Biochemist: How does a binder grip a surface that mixes oily side chains with acidic ones, which are costly to pull out of water? That is the problem on this transcriptional regulator protein from Hyphomicrobiales.

The target sequence is: MALETTRFDIQNYIKTHEDQTGYLDAVLEDGDPALIAAAIGDIARARGASQFAKDSGLSRETIYKVFRPGGNPTLDTIAKAVKVLGLRLSLAPASNSTKGPI

The starting nanobody is: DVQLVESGGGLVQPGGSLRLSCAASGFIFRLAIMGWFRQAPGKEREFIGAILTFNGKTFYAVSEWGRFTISRDNSKNTLYLQMNSLRPEDTAVYYCAAARHVHGVGAEDFDYWGQGTLVTVSS

Backbone model:
């Protein structure tokens, strides 16, 4: 099978649930909202956008619109999306040099 | 402050091997998408491949990259390129790069770049 020679498509490399949650966990360690939005979109496509929409209660249009580089999903939209992955939103105390929870 | 520093370049005879390293600092290495590029004199920069540091899965661009293997060591924040069966056409400056998102694989899609390390393959 020939790959597109100039194109990387992350969704083909996060096919398992474990990879998807690990990918999102790594992105959340950085905390950049643009990366978080994009990562959730990558996971949605890896799982199948129609199935992800069904499981999350979000429309496919919403998923494509907000979970992309530079997207700005609402908190409610994020909460619905991560619930599909068996995750919940949580907060931790900030510190001046805190690295992620790993 | 993000830093990527390549090393391991040099002169090697055809058929030889080299292992390039890229030491990374100033960001969370495990979340990165790390890539290798090369640029031969007078040519455009060419994508070699990338690795998802969190799980080690790799993506290789063009042609017959079976001679090149990308790996990483998360405990050392280091990216590697193993090059085997080197040919004169592999002569180039090799660049390490990092991206915060994974859409596209051209040079403009990677946010951070090293200075490069020269690999010369000649008799």
């Amino acid at each position: 099978m020939a790959l597109e020679t100039t194109r990387f498509d992350i969704q083909n490399y996060i096919k398992t649930h474990e990879d998807q949650t690990g990918y999102l966990d790594a992105v959340l360690e950085d905390g950049d909202p643009a990366l978080i939005a994009a990562a959730i979109g990558d996971i949605a496509r890896a799982r199948g956008a129609s199935q992800f929409a069904k499981d999350s209660g979000l429309s496919r249009e919403t998923i494509y619109k907000v979970f992309r580089p530079g997207g700005n999903p609402t908190l409610d939209t994020i909460a619905k999306a991560v619930k599909v992955l068996g995750l919940r939103l949580s907060l931790a105390p900030a510190s001046n040099s805190t690295k992620g929870p790993i | 402050d993000v830093q990527l520093v390549e090393s391991g370049g040099g002169l090697v005879q055809p058929g030889g091997s080299l292992r390039l390293s890229c030491a990374a600092s100033g960001f969370i290495f495990r979340l990165a998408i790390m890539g290798w590029f090369r640029q031969a004199p007078g040519k455009e920069r060419e994508f070699i491949g990338a690795i998802l540091t969190f799980n080690g899965k790799t993506f290789y661009a063009v042609s017959e990259w079976g001679r090149f293997t990308i790996s990483r060591d998360n405990s050392k924040n280091t990216l590697y390129l193993q090059m085997n069966s080197l040919r004169p056409e592999d002569t180039a400056v090799y660049y390490c790069a990092a991206a915060r998102h994974v859409h596209g694989v051209g040079a403009e899609d990677f946010d951070y770049w090293g200075q490069g390390t020269l690999v010369t393959v000649s008799s």

Structural biologist: The structures and binding effects here are all computed, and would need experiments to confirm them. Numbering is sequential along each chain, with no antibody scheme. Initially, the binder's CDR1 loop lies by target A26 and E29, CDR2 meets target F8, Y13 and Y23, and CDR3 reaches target I10 and D42.

Biochemist: With that nanobody as the template, what does F to Y at position 54 do?

Structural biologist: The mutant ranks lower. In CDR2, F54 rests against target I14, D19, G22 and Y23, whereas tyrosine yields no reliable pose. The added hydroxyl may be hard to accommodate there.

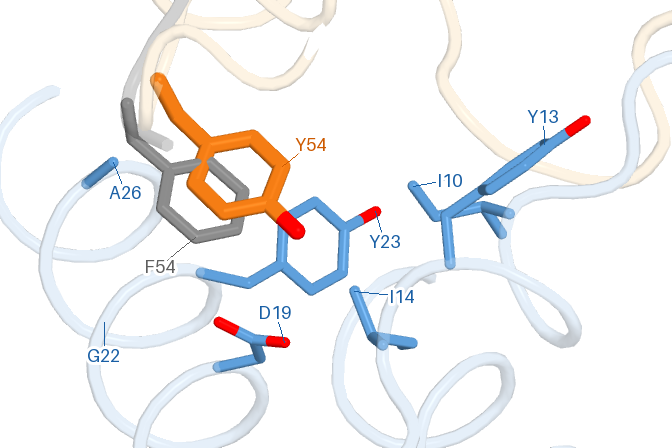
F to Y at position 54, with the old side chain gray, the new one orange and target residues, including I14, G22 and Y23, blue. Here and below, any dashes link polar atoms that lie close in one sampled model; some don't hold up in repeat predictions, and the text doesn't count them.

Biochemist: What about I to M at position 28, L to Y at 52 and V to L at 105?

Structural biologist: Together they underperform in silico. In the template, I28 touches target E29, L52 meets target F8 and I10, and V105 grazes target F8. The mutant cannot be placed confidently. Tyrosine might crowd position 52, but no change is isolated.

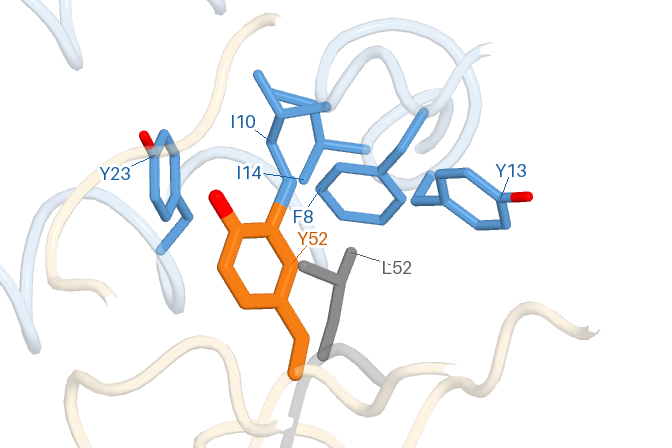
L to Y at position 52, near target F8, I10 and Y13.

Biochemist: And R to K at position 30?

Structural biologist: That is predicted to be harmless, without gain, so the template keeps arginine. R30 in CDR1 forms salt bridges with target D25 and E29 and touches A26. Lysine retains only the E29 bridge, suggesting that a positive charge suffices in this pose.

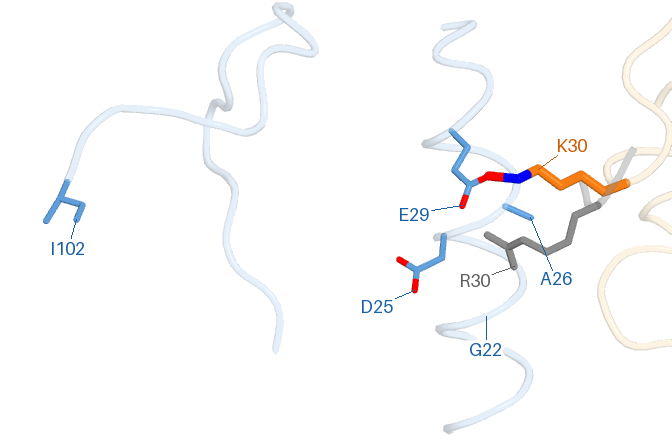
R to K at position 30, near target D25, A26 and E29.

Biochemist: How does R to Q at position 100 fare?

Structural biologist: It ranks about level and is not kept. Here R100 in CDR3 only brushes target L35, so it seems to have little to lose. Glutamine makes no lasting contact, and binder K57 slips off target Y13.

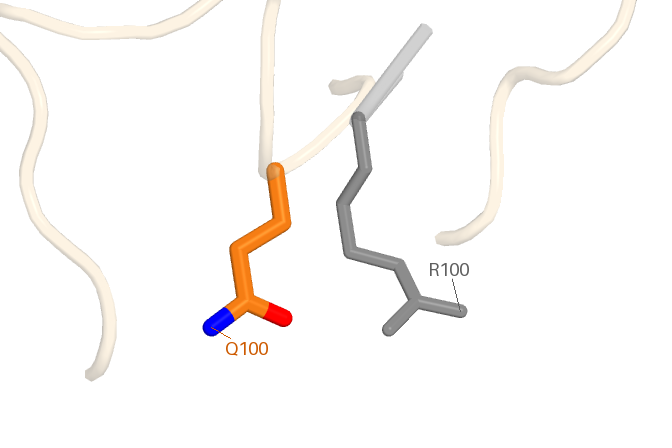
R to Q at position 100, with the old binder overlaid on the new pose.

Biochemist: What happens with F to S at position 29?

Structural biologist: It ranks far higher and becomes the template. F29 in CDR1 has no stable partner, while serine hydrogen-bonds to target E29. The pose also shifts: binder R30 trades target E29 and A26 for D30, binder L31 leaves that aspartate, and binder L52 gains target Y13. The benefit may owe as much to this resettling as to the hydrogen bond.

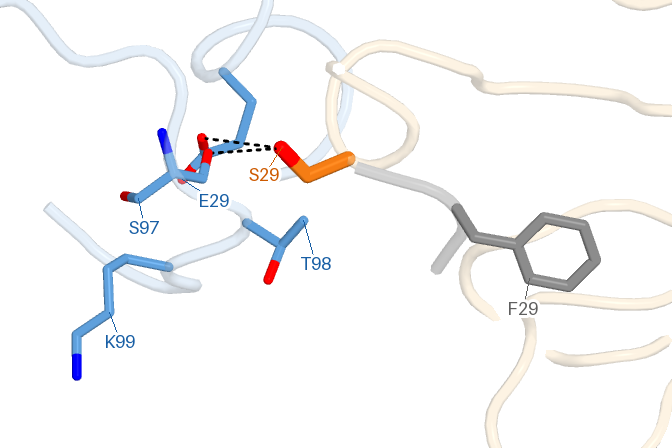
F to S at position 29, near target E29, with the old binder overlaid on the new pose.

Biochemist: Now F to V at position 54, R to Y at 100 and V to T at 102?

Structural biologist: This mutant is far inferior by the score, with no dependable pose. In the template, F54 sits on target I14, G22 and Y23, V102 meets target I10 and Y23, and R100 now bridges to target D30 and D32. Losing the ring or the charge could each be costly.

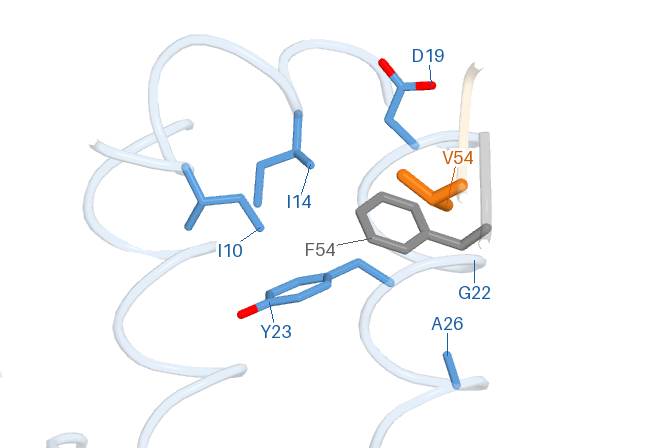
F to V at position 54, near target I14, G22 and Y23.

Biochemist: And I to V at position 28, F to I at 54 and V to L at 105?

Structural biologist: They are predicted to weaken binding greatly, and the pose is uncertain. Binder I28 has no steady contact by now, and V105 leans on target F8. I suspect isoleucine cannot replace the flat ring against target G22 and Y23, though the changes are confounded.

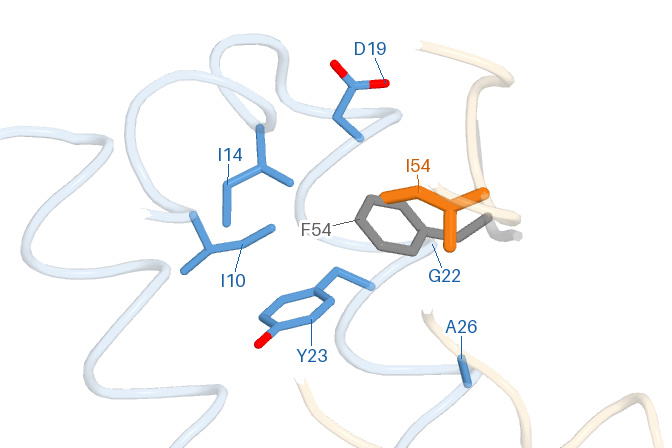
F to I at position 54, near target I14, G22 and Y23.

Biochemist: What does V to Q at position 105 give?

Structural biologist: A mutant that ranks lower. Glutamine keeps valine's contact with target F8 and adds hydrogen bonds to target T5 and the backbone of T6 and F8. Elsewhere in CDR3, H101 gains target Y23, A38 and A39, but V102 loses target Y23 and H103 loses target D42. Perhaps the new bonds do not repay that rearrangement and the cost of dehydrating an amide.

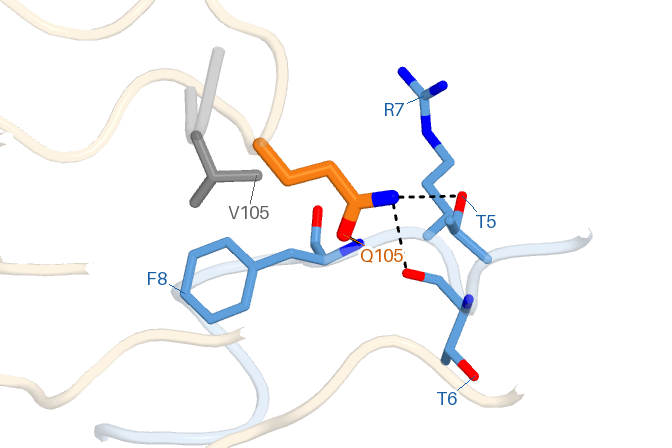
V to Q at position 105, near target T5, T6, R7 and F8.

Biochemist: How about R to E at position 100?

Structural biologist: It is predicted to be very harmful. The template's arginine lies against target L35 and pairs with D30 and D32; glutamate gives no credible pose, probably because like charges repel. Glutamine's earlier tolerance fits, since the starting pose lacks those bridges.

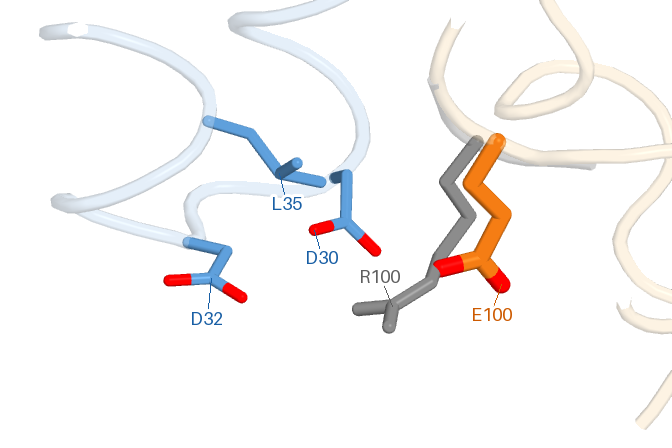
R to E at position 100, near target D30, D32 and L35.

Biochemist: And A to L at position 32?

Structural biologist: It outperforms the template in silico and replaces it. Alanine in CDR1 makes no steady contact, whereas leucine reaches target Y23, A26 and V27. Covering that nonpolar helix face plausibly outweighs the packing lost at binder N55, R100 and H101.

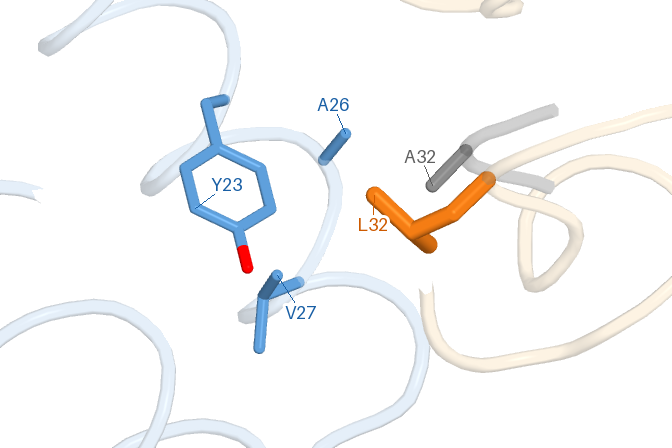
A to L at position 32, near target Y23, A26 and V27.

Biochemist: What of L to N at position 52, H to N at 101 and H to F at 103?

Structural biologist: That mutant ranks far lower and has no trustworthy pose. In the template, L52 nestles against target I10 and Y13, H101 skims target L35, and H103 hydrogen-bonds to target D42. An amide on an oily patch, or phenylalanine beside a carboxylate, could be responsible.

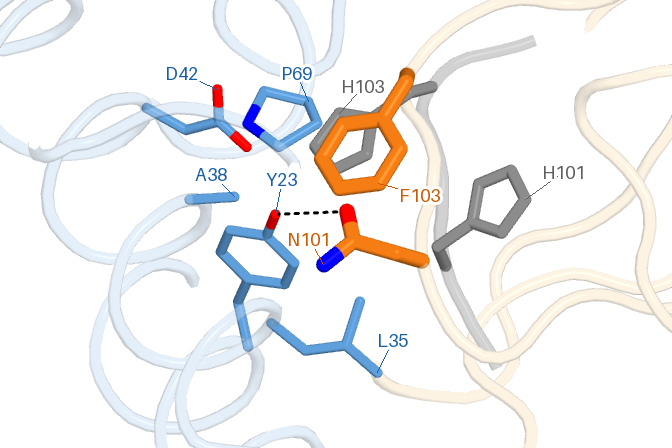
H to F at position 103 and H to N at 101, near target L35, D42 and P69.

Biochemist: And H to N at position 101 alone?

Structural biologist: The ranking hardly moves, and histidine stays. Either residue only grazes target L35, which points to the other changes in the preceding mutant.

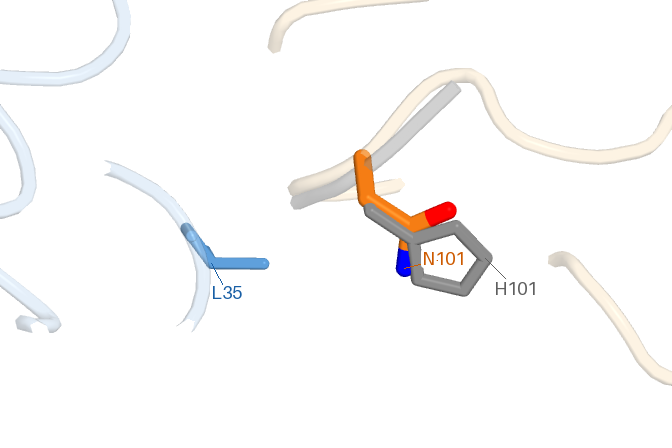
H to N at position 101, near target L35.

Biochemist: What about K to N at position 57, V to I at 102 and V to L at 105?

Structural biologist: The combination is inferior by the score. Asparagine gives up the salt bridge from CDR2 to target D19 and most contact with Y13. Binder I102 keeps target I10 but swaps Y23 for F8, which binder L105 still touches. Binder L52 loses target I10, while binder Y60 gains a backbone hydrogen bond to target M1. The missing bridge is a plausible but unproven cause.

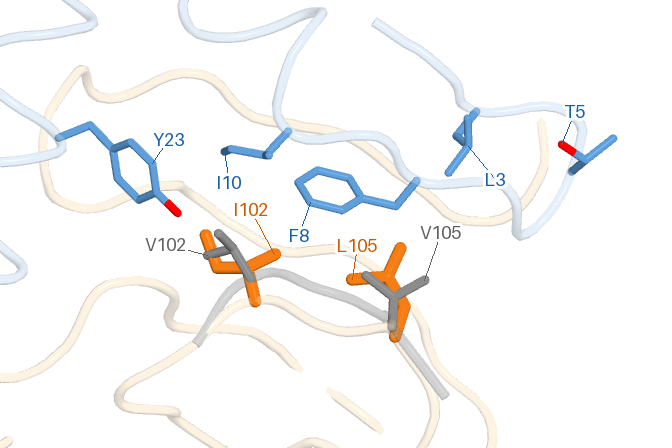
V to I at position 102 and V to L at 105, near target F8, I10 and Y23.

Biochemist: How does H to E at position 103 compare?

Structural biologist: It is predicted to be harmless, and the template stands. The hydrogen bond to target D42 goes, glutamate settles against target P69, and binder F59 picks up target T6. That bond therefore looks dispensable.

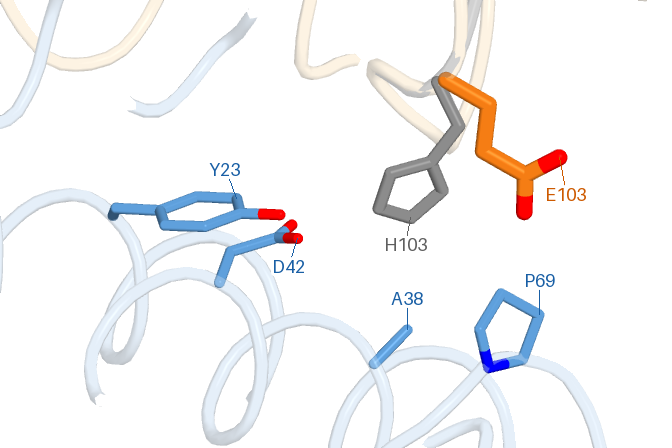
H to E at position 103, near target D42 and P69.

Biochemist: And S to R at position 29?

Structural biologist: It ranks about the same, so serine remains. In this template serine only brushes target A26 and E29, while arginine forms a salt bridge with E29. As such different polar residues tie, the earlier gain may stem largely from removing phenylalanine.

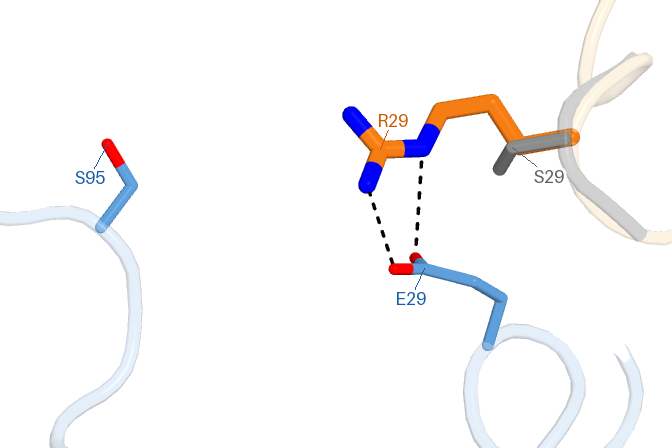
S to R at position 29, near target E29 and S95.

Biochemist: What does F to L at position 54 do?

Structural biologist: It underperforms badly in silico. Leucine touches target D19 and Y23 but loses I14 and G22, and binder R30, L32 and H103 also shed contacts. This single change suggests the site needs the ring's shape as well as its oiliness.

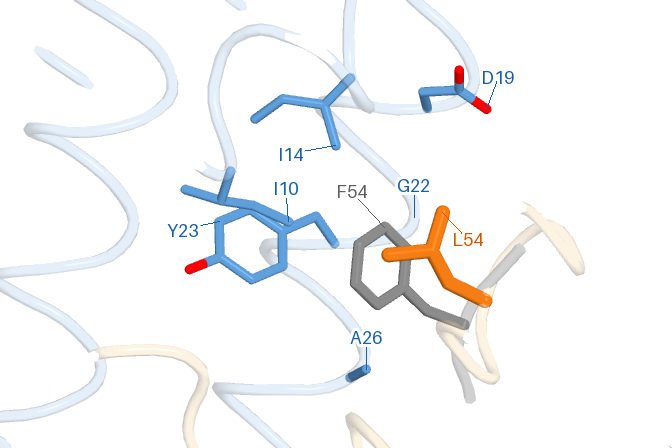
F to L at position 54, near target I14, D19, G22 and Y23.

Biochemist: And V to T at position 102, H to R at 103 and D to N at 109?

Structural biologist: They are predicted to strengthen binding, and all enter the template. Threonine preserves valine's packing against target I10 and Y23 and adds a hydrogen bond to Y23. Arginine rests on target P69 instead of bonding to D42, and position 109 has no steady contact either way. Binder I33 gains target F8, and binder F54 gains target I10. A more positive CDR3 may suit this acidic surface, but no single change can be credited.

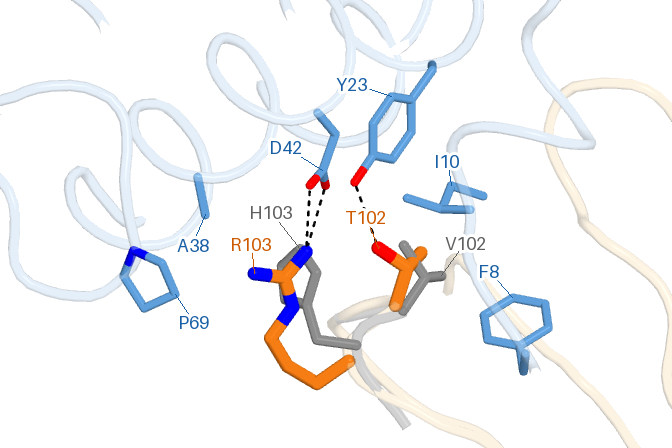
V to T at position 102 and H to R at 103, near target Y23, D42 and P69.

Biochemist: What about L to N at position 52, T to V at 102 and R to F at 103?

Structural biologist: The mutant ranks far lower, with no convincing pose. It removes the hydroxyl that bonds to target Y23 and replaces the side chains meeting target I10, Y13 and P69. Binder N52 and F103 again appear together, so their effects cannot be separated.

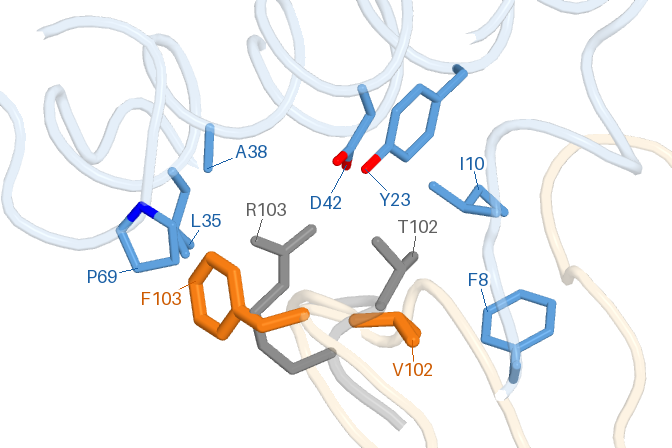
T to V at position 102 and R to F at 103, near target I10, Y23 and P69.

Biochemist: Which design comes out best overall?

Structural biologist: The one carrying S29, L32, T102, R103 and N109. It ranks far higher than the start, with a confidently predicted interface.

Its sequence is: DVQLVESGGGLVQPGGSLRLSCAASGFISRLLIMGWFRQAPGKEREFIGAILTFNGKTFYAVSEWGRFTISRDNSKNTLYLQMNSLRPEDTAVYYCAAARHTRGVGAENFDYWGQGTLVTVSS

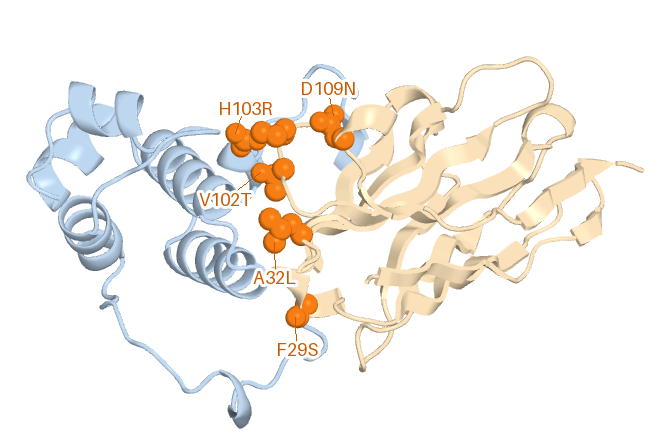
The whole final complex, with the target pale blue, the binder pale orange and side chains that differ from the start as orange spheres.

Biochemist: So what does this target want from a binder?

Structural biologist: The predictions favor a fitted nonpolar core. Binder F54 lies against target I10, I14, G22 and Y23, binder L32 covers target A26 and V27, and binder L52, F59 and V105 share the patch around target F8, I10 and Y13. Around it, binder R30, K57 and R100 offer positive charge to target D30, D19 and D32. A polar residue suits binder position 29, and threonine at 102 is favored in company with R103 and N109.

They disfavor replacing binder F54, even conservatively, putting an acid at 100 or putting glutamine at 105. Substitutions at 52 and 57, and phenylalanine at 103, are suspect too, though seen only in combinations.